# Substitutions in a minibinder against a DUF2203 protein

The surface this minibinder covers is mostly helical, a stretch of nonpolar and polar side chains that runs out to a short piece of strand and loop. It belongs to a DUF2203 domain-containing protein from Chloroflexota, and the 63-residue binder lays two helices across it. Every structure and outcome here is computed, and none rests on a binding measurement.

Target sequence: MQARYYTVEEANALLPSLRSVVKELLEARQRIVDAQPELWPTLEKAVGNGGSRKAGAVLADFEKIQRAVKAIEGLGLQLKDINTGLIDFLSERDGREVYLCWRFDEPRVAHWHDLDAGFAGRQPL

Starting binder sequence: MLTRAERIRRFRRFWRRFLRALEQAIEDVKTDGRLSRAERRRKLRILGAPRSMTRTILAAPSN

Predicted structure:
């Protein structure tokens, strides 16, 4: 994917649509997590015959996540943690490249970090 | 009651075991001489998205 730079304003303007994509991803992920410990037996049945409603639902959830990841990457974004919905936007601050950092449970893009610092090193904008 | 650290360890253990089962199933499908070409493609397609998702889950940096 070619690099796509976002200003703080552009990143926040994207949030309504991005939040929708990430919400579907996290909901599908949660349904898959909730299927434990039956997840493998259900998937194994789907591979064998593909016929049960439960097997179809599990497969659909895996495919929803795959499509959501592709959509996020298609926007030039990085999904840094699928478990929390952590997204990095490539940006510029004071003449150098940084990431704007947003996690799904946050109301807006309000943090940044250096390219190699990650979530733990993020700072308020 | 489990600590946060223990919950993370159990979560990762489950997904590592799940990935191992997926990789074994994929290998079994690839080497099963009794499958038609169409059957092999269908089974590999079904296993692909779960494998991709599981690898993404395990690669996530936060715990």
């Amino acid at each position: 994917m070619q690099a796509r730079y976002y200003t703080v304003e552009e990143a926040n303007a994207l949030l309504p649509s991005l939040r929708s994509v990430v919400k579907e991803l996290l909901e599908a992920r949660q349904r898959i997590v909730d299927a434990q410990p039956e997840l493998w037996p259900t998937l194994e049945k789907a591979v064998g015959n593909g016929g049960s409603r439960k097997a179809g639902a599990v497969l659909a959830d895996f495919e929803k996540i795959q499509r959501a990841v592709k959509a996020i990457e298609g926007l030039g974004l990085q999904l840094k943690d699928i478990n929390t919905g952590l997204i990095d936007f490539l940006s510029e601050r004071d003449g150098r490249e940084v990431y704007l950092c947003w996690r799904f449970d946050e109301p807006r893009v309000a943090h940044w970090h250096d390219l190699d610092a990650g979530f733990a090193g993020r700072q308020p904008l | 009651m489990l600590t946060r650290a223990e919950r993370i360890r159990r979560f990762r253990r489950f997904w590592r075991r799940f990935l191992r089962a997926l990789e074994q199933a994929i290998e079994d499908v690839k080497t099963d001489g009794r499958l038609s070409r169409a059957e092999r493609r269908r089974k590999l397609r079904i296993l692909g998205a779960p494998r991709s998702m599981t690898r993404t889950i395990l690669a996530a940096p936060s715990n």

Each step alters the template, meaning the best design so far, and is judged against it.

## F18I

Can you tell whether F18I damages the interface? Yes, predicted binding suffers greatly.

In the template, F18 on the binder's first helix nestles among target L39, W40, L43 and F62. With isoleucine there, the binder cannot be placed reliably. The smaller, branched side chain probably fails to fill a hydrophobic pocket that suits a flat ring. F18 stays.

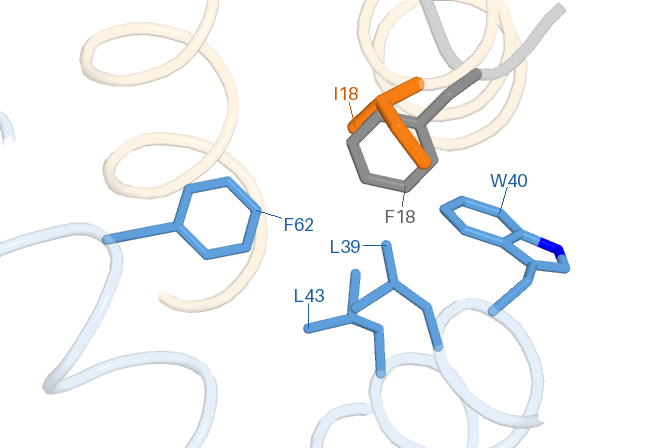
Binder F18I beside target L39, W40, L43 and F62, with the old side chain gray, the new one orange and target residues blue. These views use one predicted model apiece and draw its polar contacts as dashes; the text counts only contacts that most of the models share.

## S52F

Does S52F weaken or strengthen the association with the target? It is predicted to strengthen it greatly.

S52, on the binder's second helix, only grazes target Q66. Phenylalanine lies against both Q66 and V69 of the target, and binder M53 gains a contact with target R29. The ring plausibly buries surface that serine is too short to cover. This variant becomes the template.

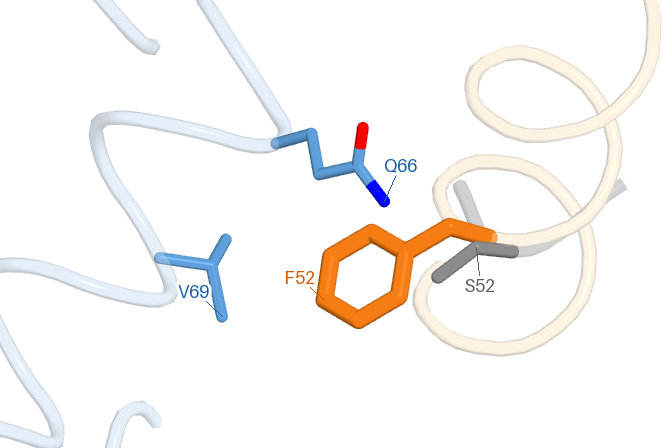
Binder S52F with target Q66 and V69.

## F52G

Would you expect F52G to help the binder engage the target? No, it should hinder engagement severely.

Glycine keeps no lasting contact where the ring covers target Q66 and V69, and binder A49 loses touch with target E63. Glycine also tends to loosen helices, which may add to the cost. The template keeps F52.

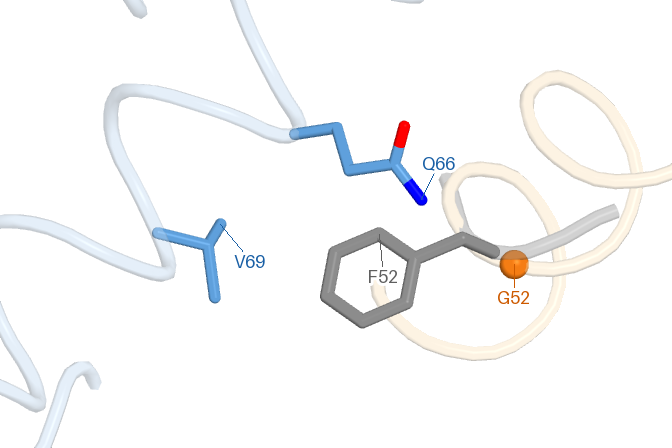
Binder F52G with target Q66 and V69.

## K43L

Does K43L harm the interface? Yes, binding is expected to suffer badly.

K43, on the binder's second helix, rests against target V47 and hydrogen-bonds to its backbone. Leucine preserves the packing, but its side chain cannot donate a hydrogen bond. Binder R42 loses its bond to the same backbone too, so this end of the interface appears to need polar anchoring. K43 is retained.

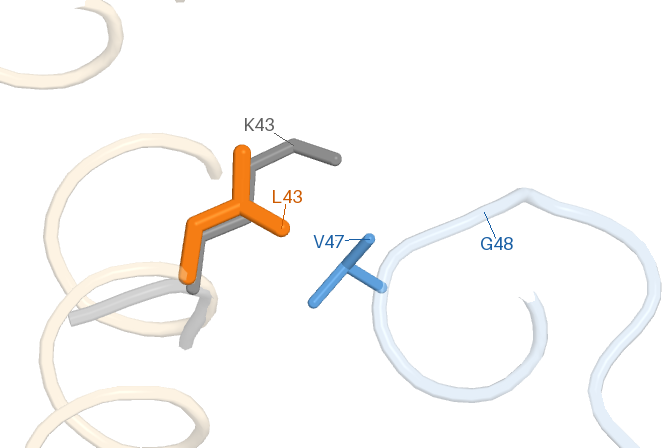
Binder K43L near target V47 and G48.

## F18S

Is the association weaker or stronger with F18S? The prediction is far weaker.

Serine puts a small hydroxyl group where the binder's ring meets target L39, W40, L43 and F62, and no trustworthy bound arrangement emerges. It presumably leaves that greasy pocket largely empty. The template is unchanged.

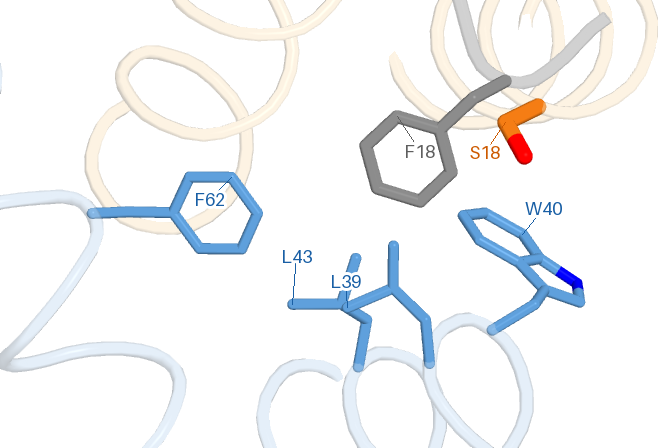
Binder F18S among target L39, W40, L43 and F62.

## A21F

Should A21F help the binder engage? No, it is expected to hinder engagement.

A21, on the binder's first helix, touches target W40. Phenylalanine touches the same residue and finds no further partner. The contacts do not explain the decline, though a rigid ring may be awkward to fit beside the tryptophan. The substitution is dropped.

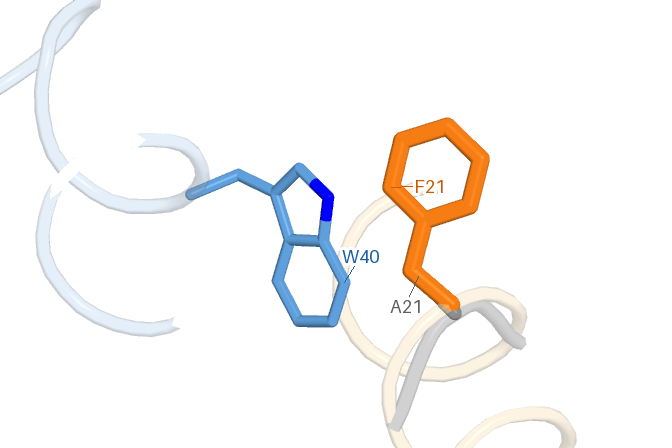
Binder A21F next to target W40.

## L47P

Would you say L47P damages the interface? Yes, modelled binding falls sharply.

Binder L47 leans on target V47 from within the second helix, whereas the proline variant has no dependable position on the target. Proline lacks the backbone hydrogen that a helix uses for bonding, and another one so near binder P50 may distort this segment. L47 remains.

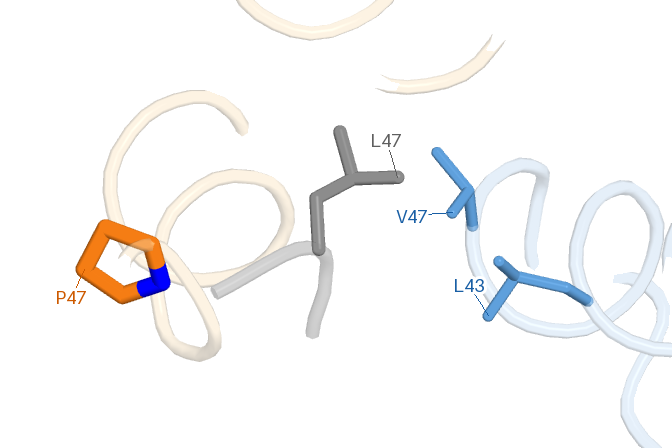
Binder L47P, laid onto the template's pose, with target L43 and V47.

## F11Q and K43L

Do F11Q and K43L together weaken or strengthen the association? They are predicted to weaken it.

F11, on the binder's first helix, only brushes target R29, V33 and N83, while glutamine forms a hydrogen bond with target Q36. Leucine at binder position 43 again touches target V47 without bonding to its backbone. The pair costs less than K43L alone does on this template, which suggests that F11Q offsets some of the harm. Neither is carried forward.

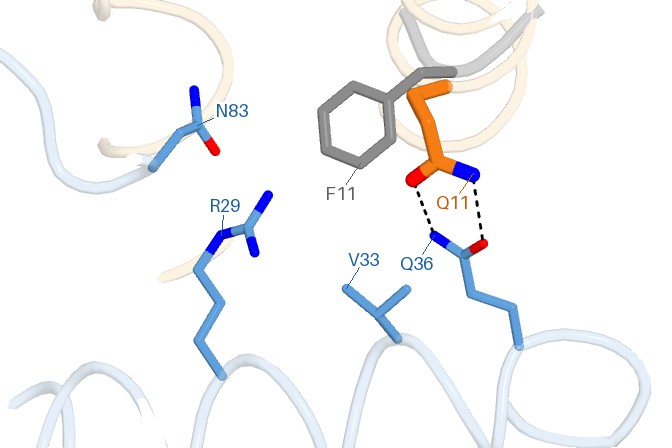
Binder F11Q with target R29, V33, Q36 and N83.

## L22Y and F52S

Would you expect L22Y with F52S to aid engagement? No, the pair should hinder it greatly.

In the template, binder L22 on the first helix meets target W40, and binder F52 covers target Q66 and V69. The variant's placement is too uncertain to assign contacts. F52S undoes an earlier gain, but the starting design docks with that serine, so the bulky tyrosine probably adds trouble of its own. Both are set aside.

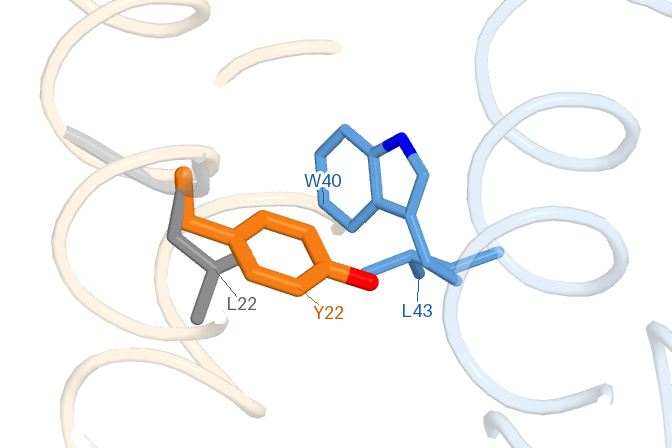
Binder L22Y, overlaid on the template's pose, with target W40 and L43.

## A21Q and L22I

Can you tell whether A21Q with L22I damages the interface? No, the pair is predicted to benefit binding.

Glutamine at binder position 21 keeps alanine's contact with target W40. At binder position 22, leucine's contact with W40 gives way to isoleucine's with target L43, which binder L47 now reaches as well. Closer packing around that target leucine may explain the gain, though neither substitution can be credited alone. Both enter the template.

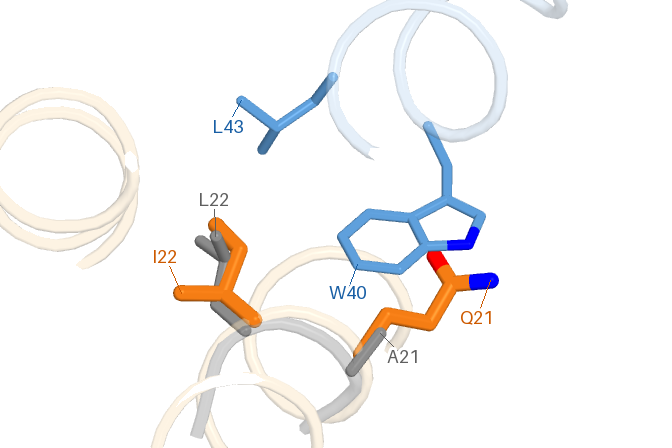
Binder A21Q and L22I with target W40 and L43.

## R42S and K43T

Does the variant with R42S and K43T hold the target more weakly or more strongly? More weakly, by prediction.

In this template, binder R42 hydrogen-bonds to the backbone of target A46 and V47, and binder K43 to that of V47. Serine makes no steady contact, and threonine keeps only the packing against V47. Both are polar, but they seem too short to reach the target backbone. The template keeps R42 and K43.

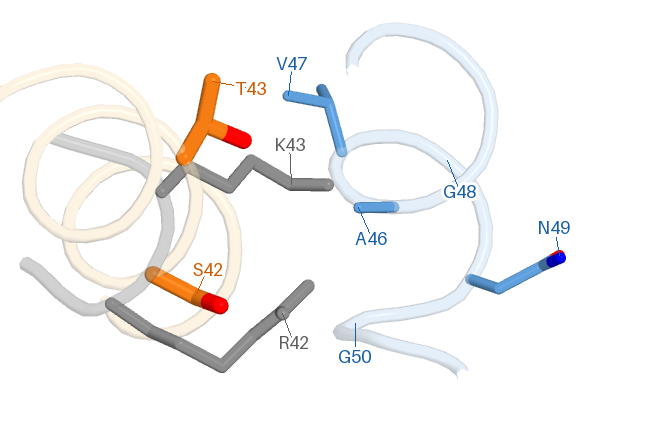
Binder R42S and K43T beside the target stretch from A46 to G50.

## P50V

Is P50V likely to help the binder engage? No, it should be a major hindrance.

Proline and valine at this position in the binder's second helix both touch target L43 and F62. Elsewhere, however, binder I22 and L47 lose target L43, and binder A49 loses target F62. A new salt bridge from binder R45 to target E63 does not make up the difference. Proline may shape the helix in a way that seats the surrounding side chains, and it stays.

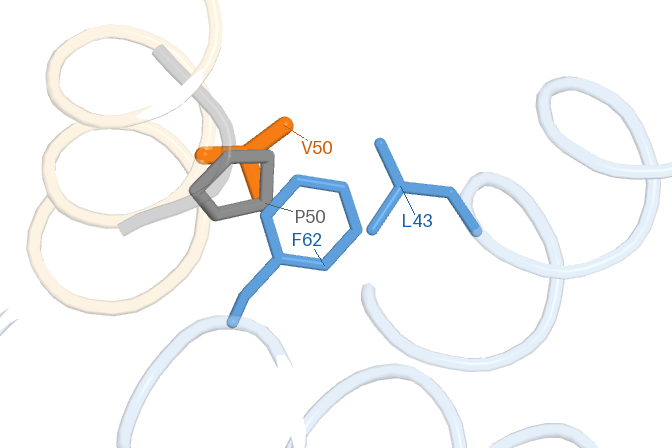
Binder P50V against target L43 and F62.

## Q21K

Does Q21K damage the interface? No, predicted binding holds about level.

Lysine at binder position 21 lies against target W40, as glutamine does. Both have a flexible hydrocarbon stem that can rest on a ring, so the group at the tip may matter little. With no clear gain, the template keeps Q21.

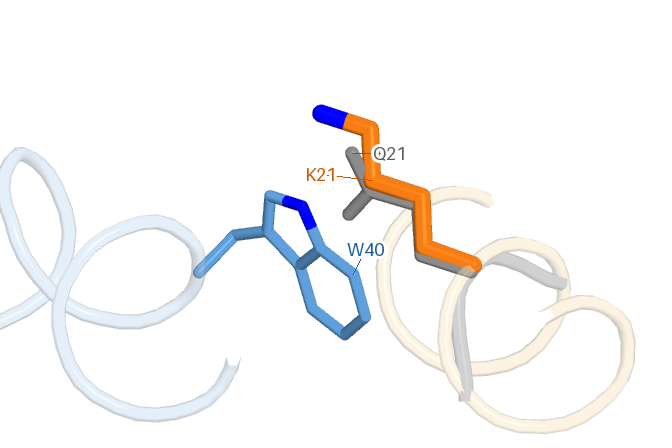
Binder Q21K next to target W40.

## F18R

Does F18R weaken or strengthen the association? It is computed to weaken it drastically.

The binder's phenylalanine sits among target L39, W40, L43 and F62, and with arginine no convincing complex forms. Arginine is large, but burying its charge among nonpolar residues is probably costly, so size alone seems insufficient here. F18 is kept.

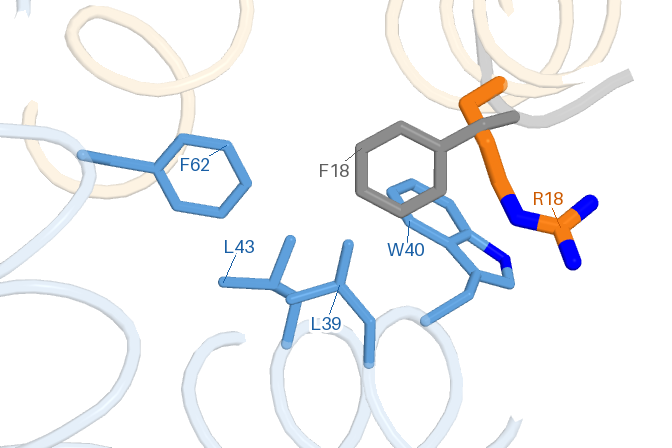
Binder F18R among target L39, W40, L43 and F62.

## I22K

Would you expect I22K to improve engagement? No, it should impair it heavily.

Binder I22 presses against target L43, and lysine leaves the binder's position unresolved. Position 22 appears to face into the hydrophobic part of the interface, where a charge is poorly tolerated, although neighbouring position 21 accepts the same amino acid. I22 remains.

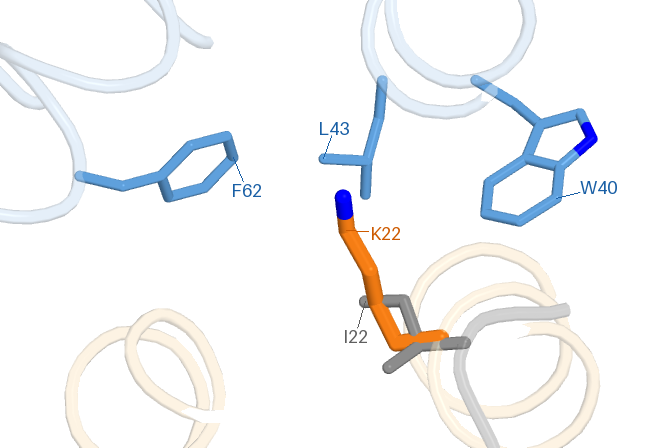
Binder I22K, superimposed on the template's pose, with target W40, L43 and F62.

## M53V

Would you say M53V harms the interface? No, binding is expected to benefit.

M53, on the binder's second helix, reaches target R29, I32, F62 and I65. Valine gives up R29 and I32, keeps F62 and I65, and adds target Q66, while binder W15 gains packing against target Q36. The compact side chain may let the binder settle more snugly, with less flexibility to lose than methionine. V53 joins the template.

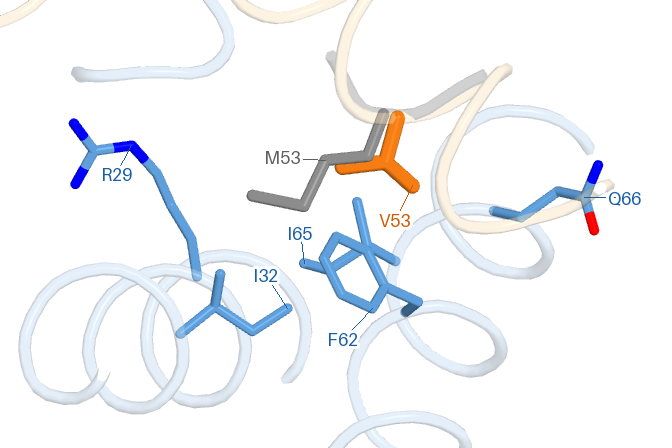
Binder M53V with target R29, I32, F62, I65 and Q66.

## The design with A21Q, L22I, S52F and M53V

The best design of the series carries these four substitutions. It is predicted to bind far better than the starting design, and its interface is modelled with confidence.

Final binder sequence: MLTRAERIRRFRRFWRRFLRQIEQAIEDVKTDGRLSRAERRRKLRILGAPRFVTRTILAAPSN

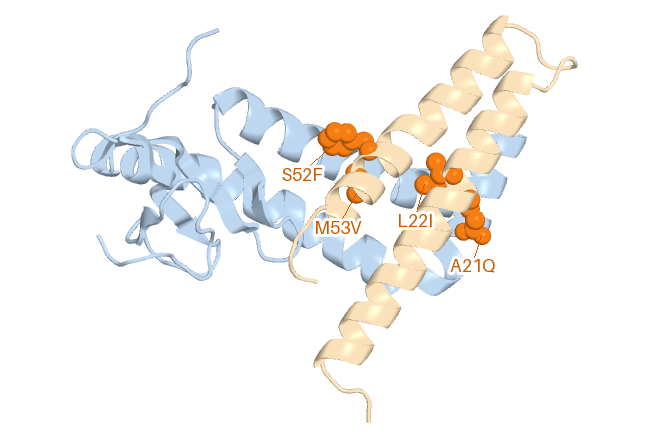
The whole final complex, with the target pale blue, the binder pale orange and the side chains that differ from the start as orange spheres.

## What this target wants from a binder

The predictions favor a hydrophobic centre over target L39, W40, L43 and F62. Binder F18 fills it far better than isoleucine, serine or arginine does. Around it, binder I22, L47 and P50 enclose target L43, while binder F14 and W15 cover target Q36 and L39, with W15 also hydrogen-bonding to Q36. Binder position 21, beside target W40, accepts a flexible glutamine or lysine.

Along the binder's second helix, they favor a large ring at position 52, over target Q66, V69 and K70, next to a compact valine at 53. Long hydrogen-bond donors are preferred at binder positions 42 and 43, near the backbone of target V47, although only K43 shows that bond in the final model. Binder T56, I57, A60 and P61 cover target D81 and I82, but no step tests them.

On the binder, the predictions argue against charge at 18 or 22, phenylalanine at 21, leucine at 43, a tiny residue at 52 and probably tyrosine at 22. Proline depends on its place: introducing it at 47 and replacing it with valine at 50 are both expected to cost a great deal of binding.